Student: Which surface of the target does this antibody Fv cover?

Tutor: A helical face of an Hpt domain-containing protein from a Bacteroidales bacterium, mixing hydrophobic and charged side chains. Nothing here has been made or assayed: structures and outcomes alike are computed.

Student: The target sequence is: MNRKFKYVKLSYLKELSEESNDFIAEMINIFIRQVPVYITNMNKYLKDRNYEALNREAHTAKSSAMVFNMEETAEILKEIELTANDNNRNSISALISKAGNELNLACRELTDYLSEITNS

The starting design is: VH: QVQLQESGAELMKPGASVKLSCKTSGYDFIIYFMEWLKQRPGHGLEWVGEISKFHDFVKYNEKFKGRATFTADTSSNMAYMQLSSLTTEDSAIYYCARDDTTGYFAMDYWGQGTSVTVSS VL: DIVMTQSPSSLSVSAGEKVTLSCKSSQSLYFSFLGLYLLAWYQQKPGQAPKLLIYGASNRASGVPDRFTGSGSGTDFTLTISSVQAEDLAVYYCQNHRFWHITFGAGTKLELK

This is the structural model for those sequences.
Amino acid sequence: MNRKFKYVKLSYLKELSEESNDFIAEMINIFIRQVPVYITNMNKYLKDRNYEALNREAHTAKSSAMVFNMEETAEILKEIELTANDNNRNSISALISKAGNELNLACRELTDYLSEITNS
Amino acid sequence: QVQLQESGAELMKPGASVKLSCKTSGYDFIIYFMEWLKQRPGHGLEWVGEISKFHDFVKYNEKFKGRATFTADTSSNMAYMQLSSLTTEDSAIYYCARDDTTGYFAMDYWGQGTSVTVSS
Amino acid sequence: DIVMTQSPSSLSVSAGEKVTLSCKSSQSLYFSFLGLYLLAWYQQKPGQAPKLLIYGASNRASGVPDRFTGSGSGTDFTLTISSVQAEDLAVYYCQNHRFWHITFGAGTKLELK
Repeated sequence: MNRKFKYVKLSYLKELSEESNDFIAEMINIFIRQVPVYITNMNKYLKDRNYEALNREAHTAKSSAMVFNMEETAEILKEIELTANDNNRNSISALISKAGNELNLACRELTDYLSEITNS
Repeated sequence: QVQLQESGAELMKPGASVKLSCKTSGYDFIIYFMEWLKQRPGHGLEWVGEISKFHDFVKYNEKFKGRATFTADTSSNMAYMQLSSLTTEDSAIYYCARDDTTGYFAMDYWGQGTSVTVSS
Repeated sequence: DIVMTQSPSSLSVSAGEKVTLSCKSSQSLYFSFLGLYLLAWYQQKPGQAPKLLIYGASNRASGVPDRFTGSGSGTDFTLTISSVQAEDLAVYYCQNHRFWHITFGAGTKLELK
């Protein structure tokens, strides 16, 4: 069926998987499990002023977003990763919220797609 | 700290339905997948399926599809599994477990198990 | 579905001995995107729930003693207990987390002589 993705593109993943639906489904399944934890951890690490952990989490979330060609979201996560410190906490909190919203919407799109390719 | 507390033992008749509960504490159960597992004496562990409340998503092992139903109540941190049309082969210990796909890719915390006995 | 085959089904050893438990999968558990084998080992003592021992084929979970070592690659995995203690009496299960269907081996029961 046609995919009406707003936040994701599957071109890279399909190339990486050699069009295997099983591999694509597994990648989507991993992503949807991880996104809620990425968002929660980034907020927690910011609250705790643990910038080393925040940077690692943002980096990991960015890598996952890039698999799905979420270029704008990845740029937000990169900014969090590279710039978070005690002087910009409110700004970083807003970036986490924006990236988190985009990641959640991507999860919805991918969950719908996953239902189509595994057993509708 | 992380705890999953399951409901007490159930004695059931064939054809009945049972609803098992899993109360969580010490973590945000909404953002993690919860797995349900069955263990019959001498038969090891069998995956019944999983629920994500964050995504409003369930997946059932095909062997249980149509008989198992997973639900959750976020206000009480409770997850439930209902199993209908019971037979003596459903006599088992049933576990709920947290699946951590960001750290372990494994079930890192388990409930203590609920014994269900179906006797005719 | 990935079939997980464990051997032996039971094993009786003396305290202090080294034991090796085998787990084989019907397909590779290597997930190249993550660089991990999605394979875990659990210990289940009598009357208790399973407890995570090993994740990613070779990493000890928090609080697991050093005598437990996971190894292997591809489809062949082992759990080694370097010096068995009385508290290690349990059934040991391997578990697959690939392909969006969780499957377990049938277990290896470890007993002391």

Numbering runs sequentially along each chain. The first trial changes H to K at VH position 55 and R to Y at VL position 98. What happens?

Tutor: The variant is a far poorer predicted binder. VH H55 hydrogen-bonds to the backbone of target I32 and touches P36 and C107, while VL R98 forms a salt bridge with target E26. The variant cannot be placed reliably, so neither mutation can be singled out.

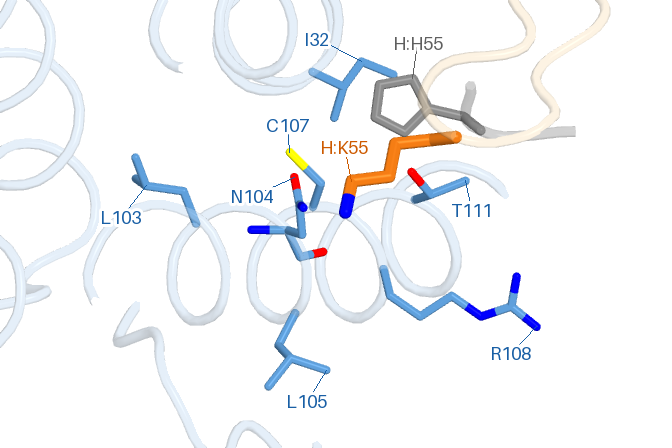
VH H to K at position 55, overlaid on the earlier pose near target I32 and C107, with the old side chain gray, the new orange and target residues blue. Each close-up shows one of several predicted models, with close polar atoms joined by dashes; the text goes by what most predictions agree on, which may be fewer bonds.

Student: What about I to V at VH position 31?

Tutor: That is expected to be a stronger binder, and it becomes the baseline. Valine keeps target P36 and V37 but leaves T40 in this model, while VH F57 gains target I32. The shorter side chain may sit more comfortably against the helix.

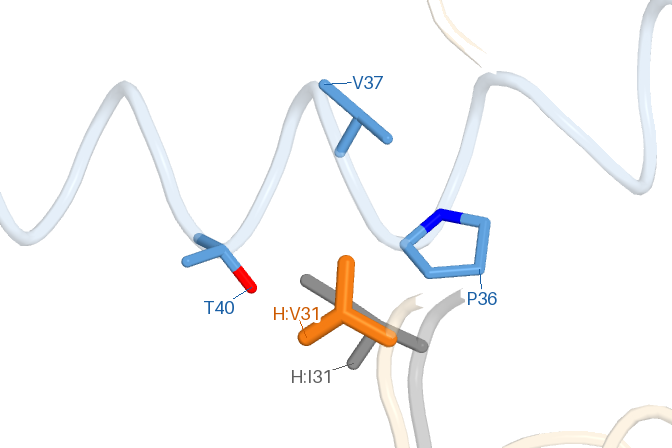
VH I to V at position 31, with target P36, V37 and T40.

Student: And F to L at VL position 31?

Tutor: Predicted binding is about the same, so the baseline stays. The ring lies against target F23, E26, M27 and I30, whereas leucine reaches only I30. The contacts don't explain why that loss costs so little.

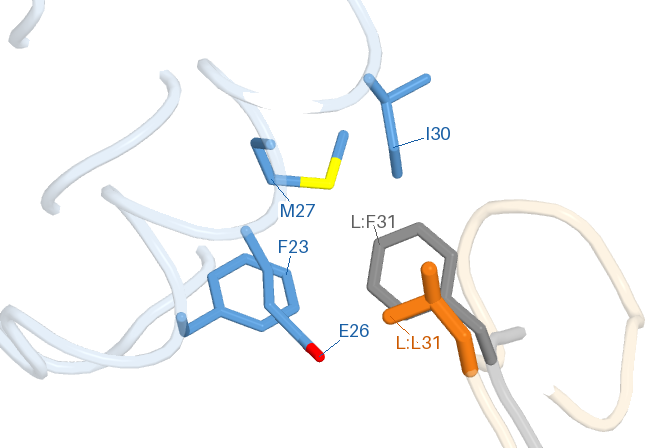
VL F to L at position 31, with target F23, E26, M27 and I30.

Student: How about F to Y at VH position 105 with R to S at VL position 98?

Tutor: This is a comparable predicted binder, and neither mutation is kept. VH Y105 retains target I30 but loses R33. VL S98 only grazes target E26, giving up the salt bridge, while VL L38 picks up contact there. The bridge may be dispensable, though the two mutations could offset each other.

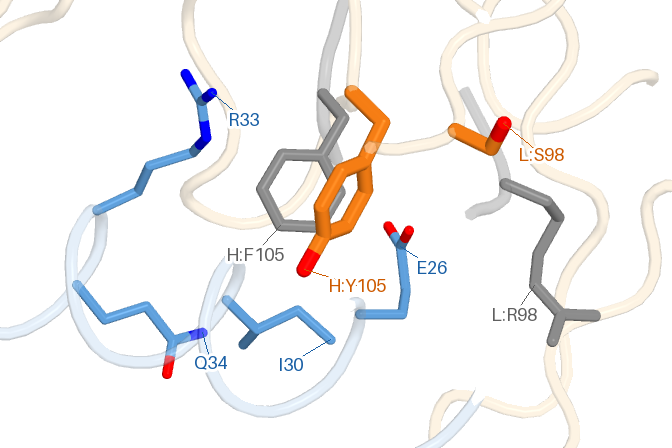
VH F to Y at position 105 and VL R to S at position 98, with target E26, I30 and R33.

Student: What does F to I at VH position 54 do?

Tutor: It gives a poorer predicted binder. In this CDR-H2 position, phenylalanine spans target P36 and N104, but isoleucine touches only P36. It probably lacks the reach to cover both.

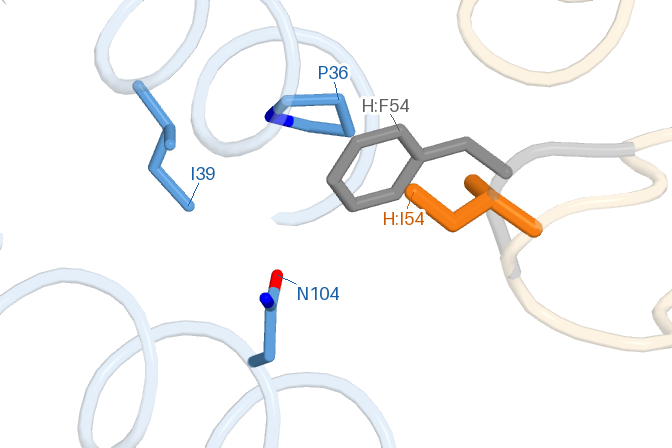
VH F to I at position 54, with target P36, I39 and N104.

Student: And F to L at VH position 54?

Tutor: That too is expected to be a weaker binder, so phenylalanine stays. Target N104 is lost again, and VH V31 and H55 lose target V37 and P36, respectively. Together these trials suggest that the site needs a broad, flat ring beyond mere hydrophobicity.

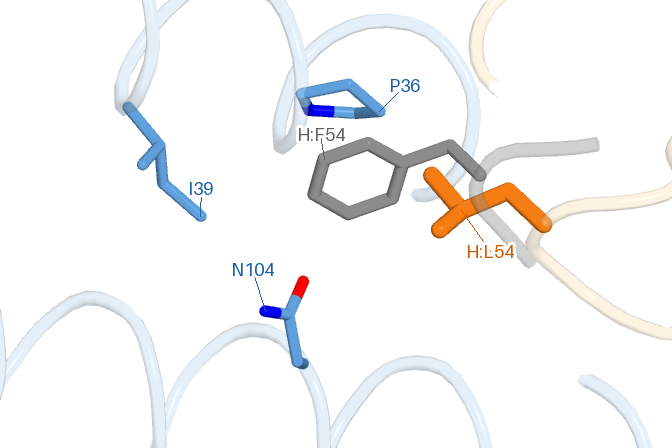
VH F to L at position 54, with target P36, I39 and N104.

Student: Next is W to T at VL position 100.

Tutor: A better predicted binder results, and it is the new baseline. Tryptophan hydrogen-bonds to target N29 and touches I32 and L114. Threonine instead rests against target E26 and hydrogen-bonds to it through the binder's backbone. VH Y32 gains target V37 and the VH T101 backbone bonds to target Q34, although VH E35 loses its salt bridge with target R33. Removing bulk from CDR-L3 may let the other loops settle more favorably.

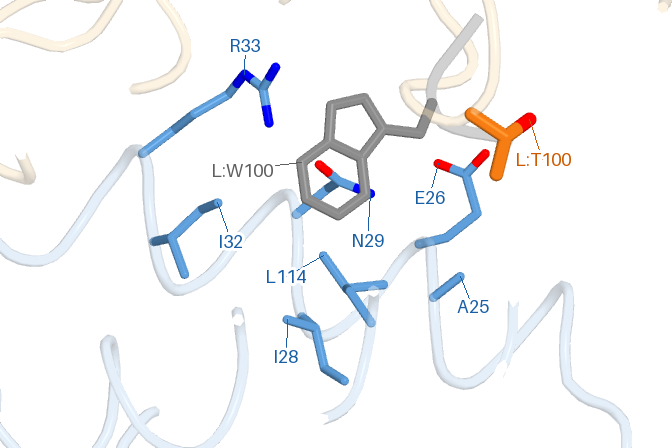
VL W to T at position 100, with target E26, N29, I32 and L114.

Student: What of H to Y at VH position 55 with T to E at VH position 102?

Tutor: The pair is expected to be a much weaker binder. VH Y55 keeps the bond to the target I32 backbone but trades P36 for T111. VH E102 still touches target V37, placing a charge against a hydrophobic side chain, which may be costly. The new VH contacts with target V37 and Q34 from the previous trial also vanish. Either mutation could be responsible.

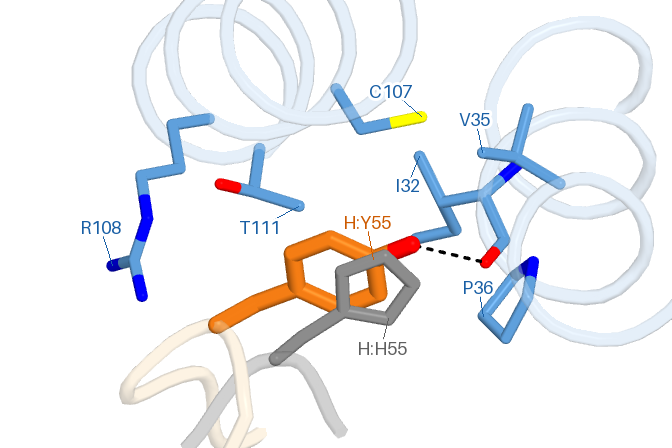
VH H to Y at position 55, with target I32, P36, C107 and T111.

Student: Suppose H to Y at VH position 55 comes with L to F at VL position 38?

Tutor: That is a poorer predicted binder. VH Y55 keeps histidine's contacts and adds a backbone hydrogen bond to target R108. VL F38 lies against target E26 and I30, where leucine only brushes E26. However, VH loses contacts with target Q34, V37 and T40. Larger rings may shift the fit, but tyrosine is never tried alone.

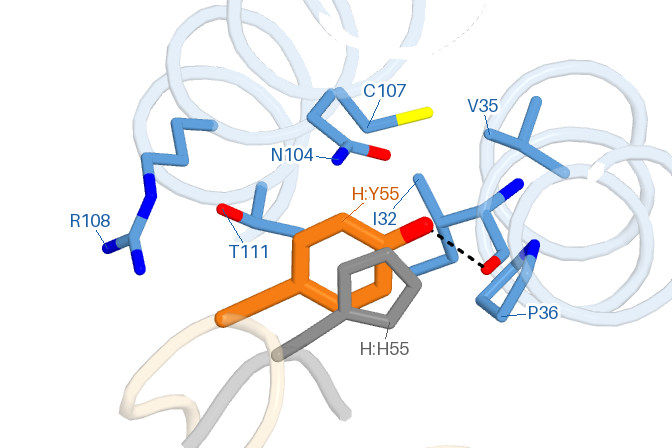
VH H to Y at position 55, with target I32, P36, C107 and R108.

Student: Now R to L at VL position 98 with F to Y at VL position 99?

Tutor: This one is expected to be a stronger binder, and both mutations enter the baseline. VL L98 touches target E26 without the salt bridge. VL Y99 preserves the backbone bond to E26 and the contacts with target E26, N29, I30 and R33, while VL T100 adds another hydrogen bond to E26. Neutral partners seem sufficient for this glutamate, though the credit belongs to the pair.

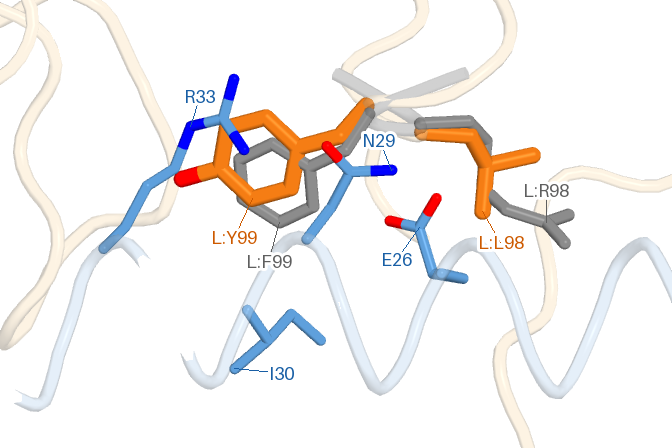
VL R to L at position 98 and F to Y at position 99, with target E26, N29, I30 and R33.

Student: How does F to R at VH position 33 fare?

Tutor: It makes a far poorer predicted binder. The ring lies against target I32 and R33, and with arginine no dependable bound arrangement emerges. Plausibly it removes a hydrophobic surface and brings two positive charges together.

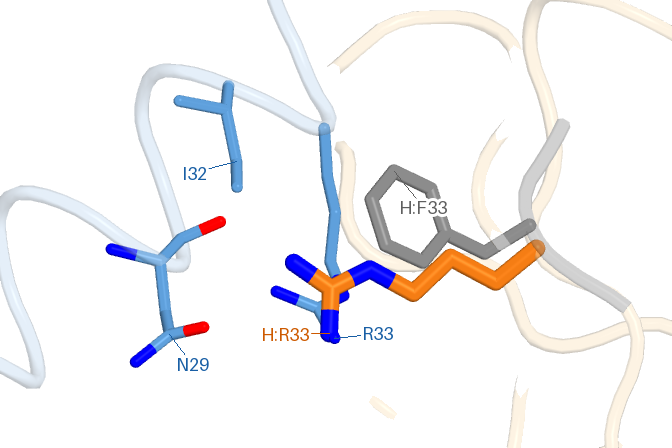
VH F to R at position 33, overlaid on the earlier pose, with target N29, I32 and R33.

Student: And F to V at VH position 54 with F to S at VL position 33?

Tutor: Expect a much weaker binder. VH F54 covers target P36 and N104, and VL F33 covers the hydrophobic patch of target L16, M27 and V67. The variant's placement is uncertain, so its contacts are unknown. Valine probably falls short as isoleucine and leucine do, and small, polar serine looks ill suited to that patch, but their effects cannot be separated.

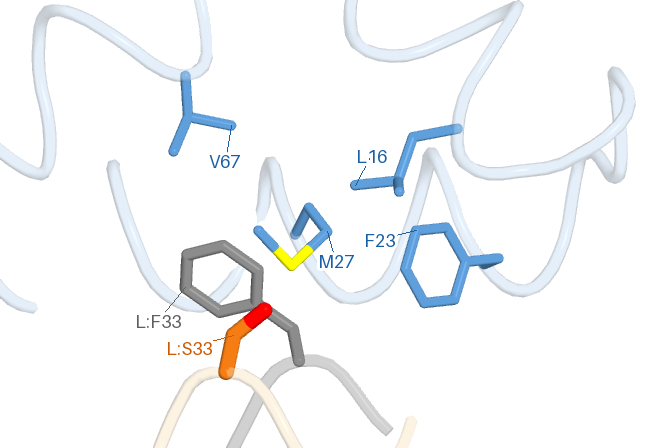
VL F to S at position 33, with target L16, F23, M27 and V67.

Student: What about D to I at VH position 99?

Tutor: The result is a poorer predicted binder. Aspartate in CDR-H3 forms a salt bridge with target R33, which isoleucine scarcely reaches, and neighboring VH T101 loses R33 too. This arginine appears to need its countercharge.

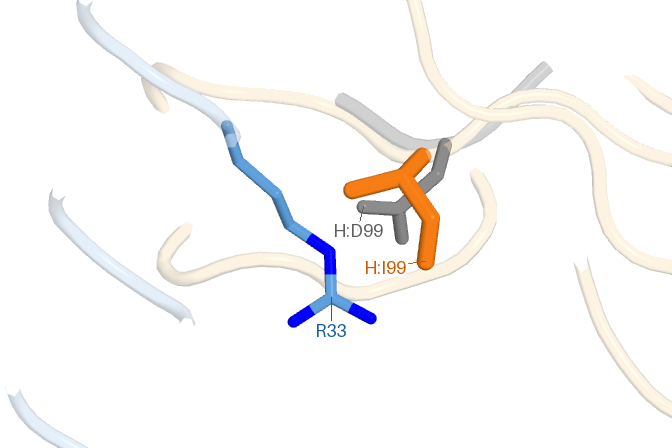
VH D to I at position 99, with target R33.

Student: And Y to R at VH position 32 with F to Y at VH position 33?

Tutor: That is expected to be a far weaker binder. VH R32 makes no lasting target contact, where tyrosine touches V37, and VH Y33 keeps target R33 but loses I32. The VH E35 salt bridge with R33 returns without rescuing the design. Lost hydrophobic contact may explain the drop, though neither mutation is isolated.

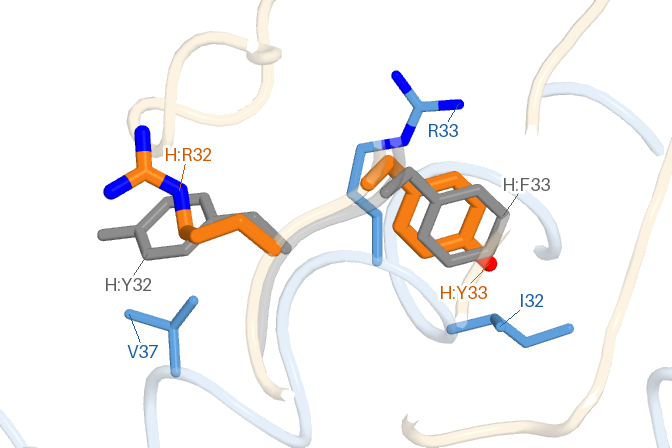
VH Y to R at position 32 and F to Y at position 33, with target I32, R33 and V37.

Student: Which design comes out on top?

Tutor: The one carrying VH V31 and VL L98, Y99 and T100. It is a far better predicted binder than the start, with a confidently modelled interface.

Its sequence is: VH: QVQLQESGAELMKPGASVKLSCKTSGYDFIVYFMEWLKQRPGHGLEWVGEISKFHDFVKYNEKFKGRATFTADTSSNMAYMQLSSLTTEDSAIYYCARDDTTGYFAMDYWGQGTSVTVSS VL: DIVMTQSPSSLSVSAGEKVTLSCKSSQSLYFSFLGLYLLAWYQQKPGQAPKLLIYGASNRASGVPDRFTGSGSGTDFTLTISSVQAEDLAVYYCQNHLYTHITFGAGTKLELK

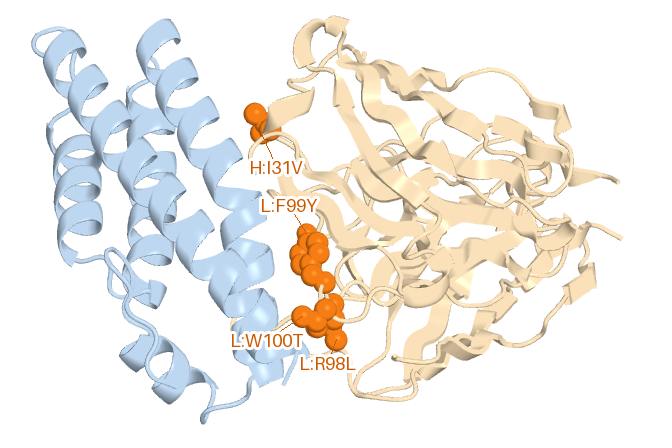
The whole final complex, with the target pale blue, the binder pale orange and side chains that differ from the start as orange spheres.

Student: So what does this target want from a binder?

Tutor: The predictions favor acidic partners for target R33, supplied by VH D99 and E50, with VH F33 covering target I32 and R33. They favor an aromatic ring at VH 54 across target P36 and N104, and compact valine at VH 31 beside target P36 and V37. Around target E26, they favor small, polar VL T100 and the neutral pair of VL L98 and Y99.

VH Y32, VH H55 and VL F33 look worth keeping, although they change only alongside other mutations, while VL 31 tolerates leucine. The predictions argue against arginine at VH 33, aliphatic replacements at VH 54, losing the acid at VH 99 and bulky tryptophan at VL 100.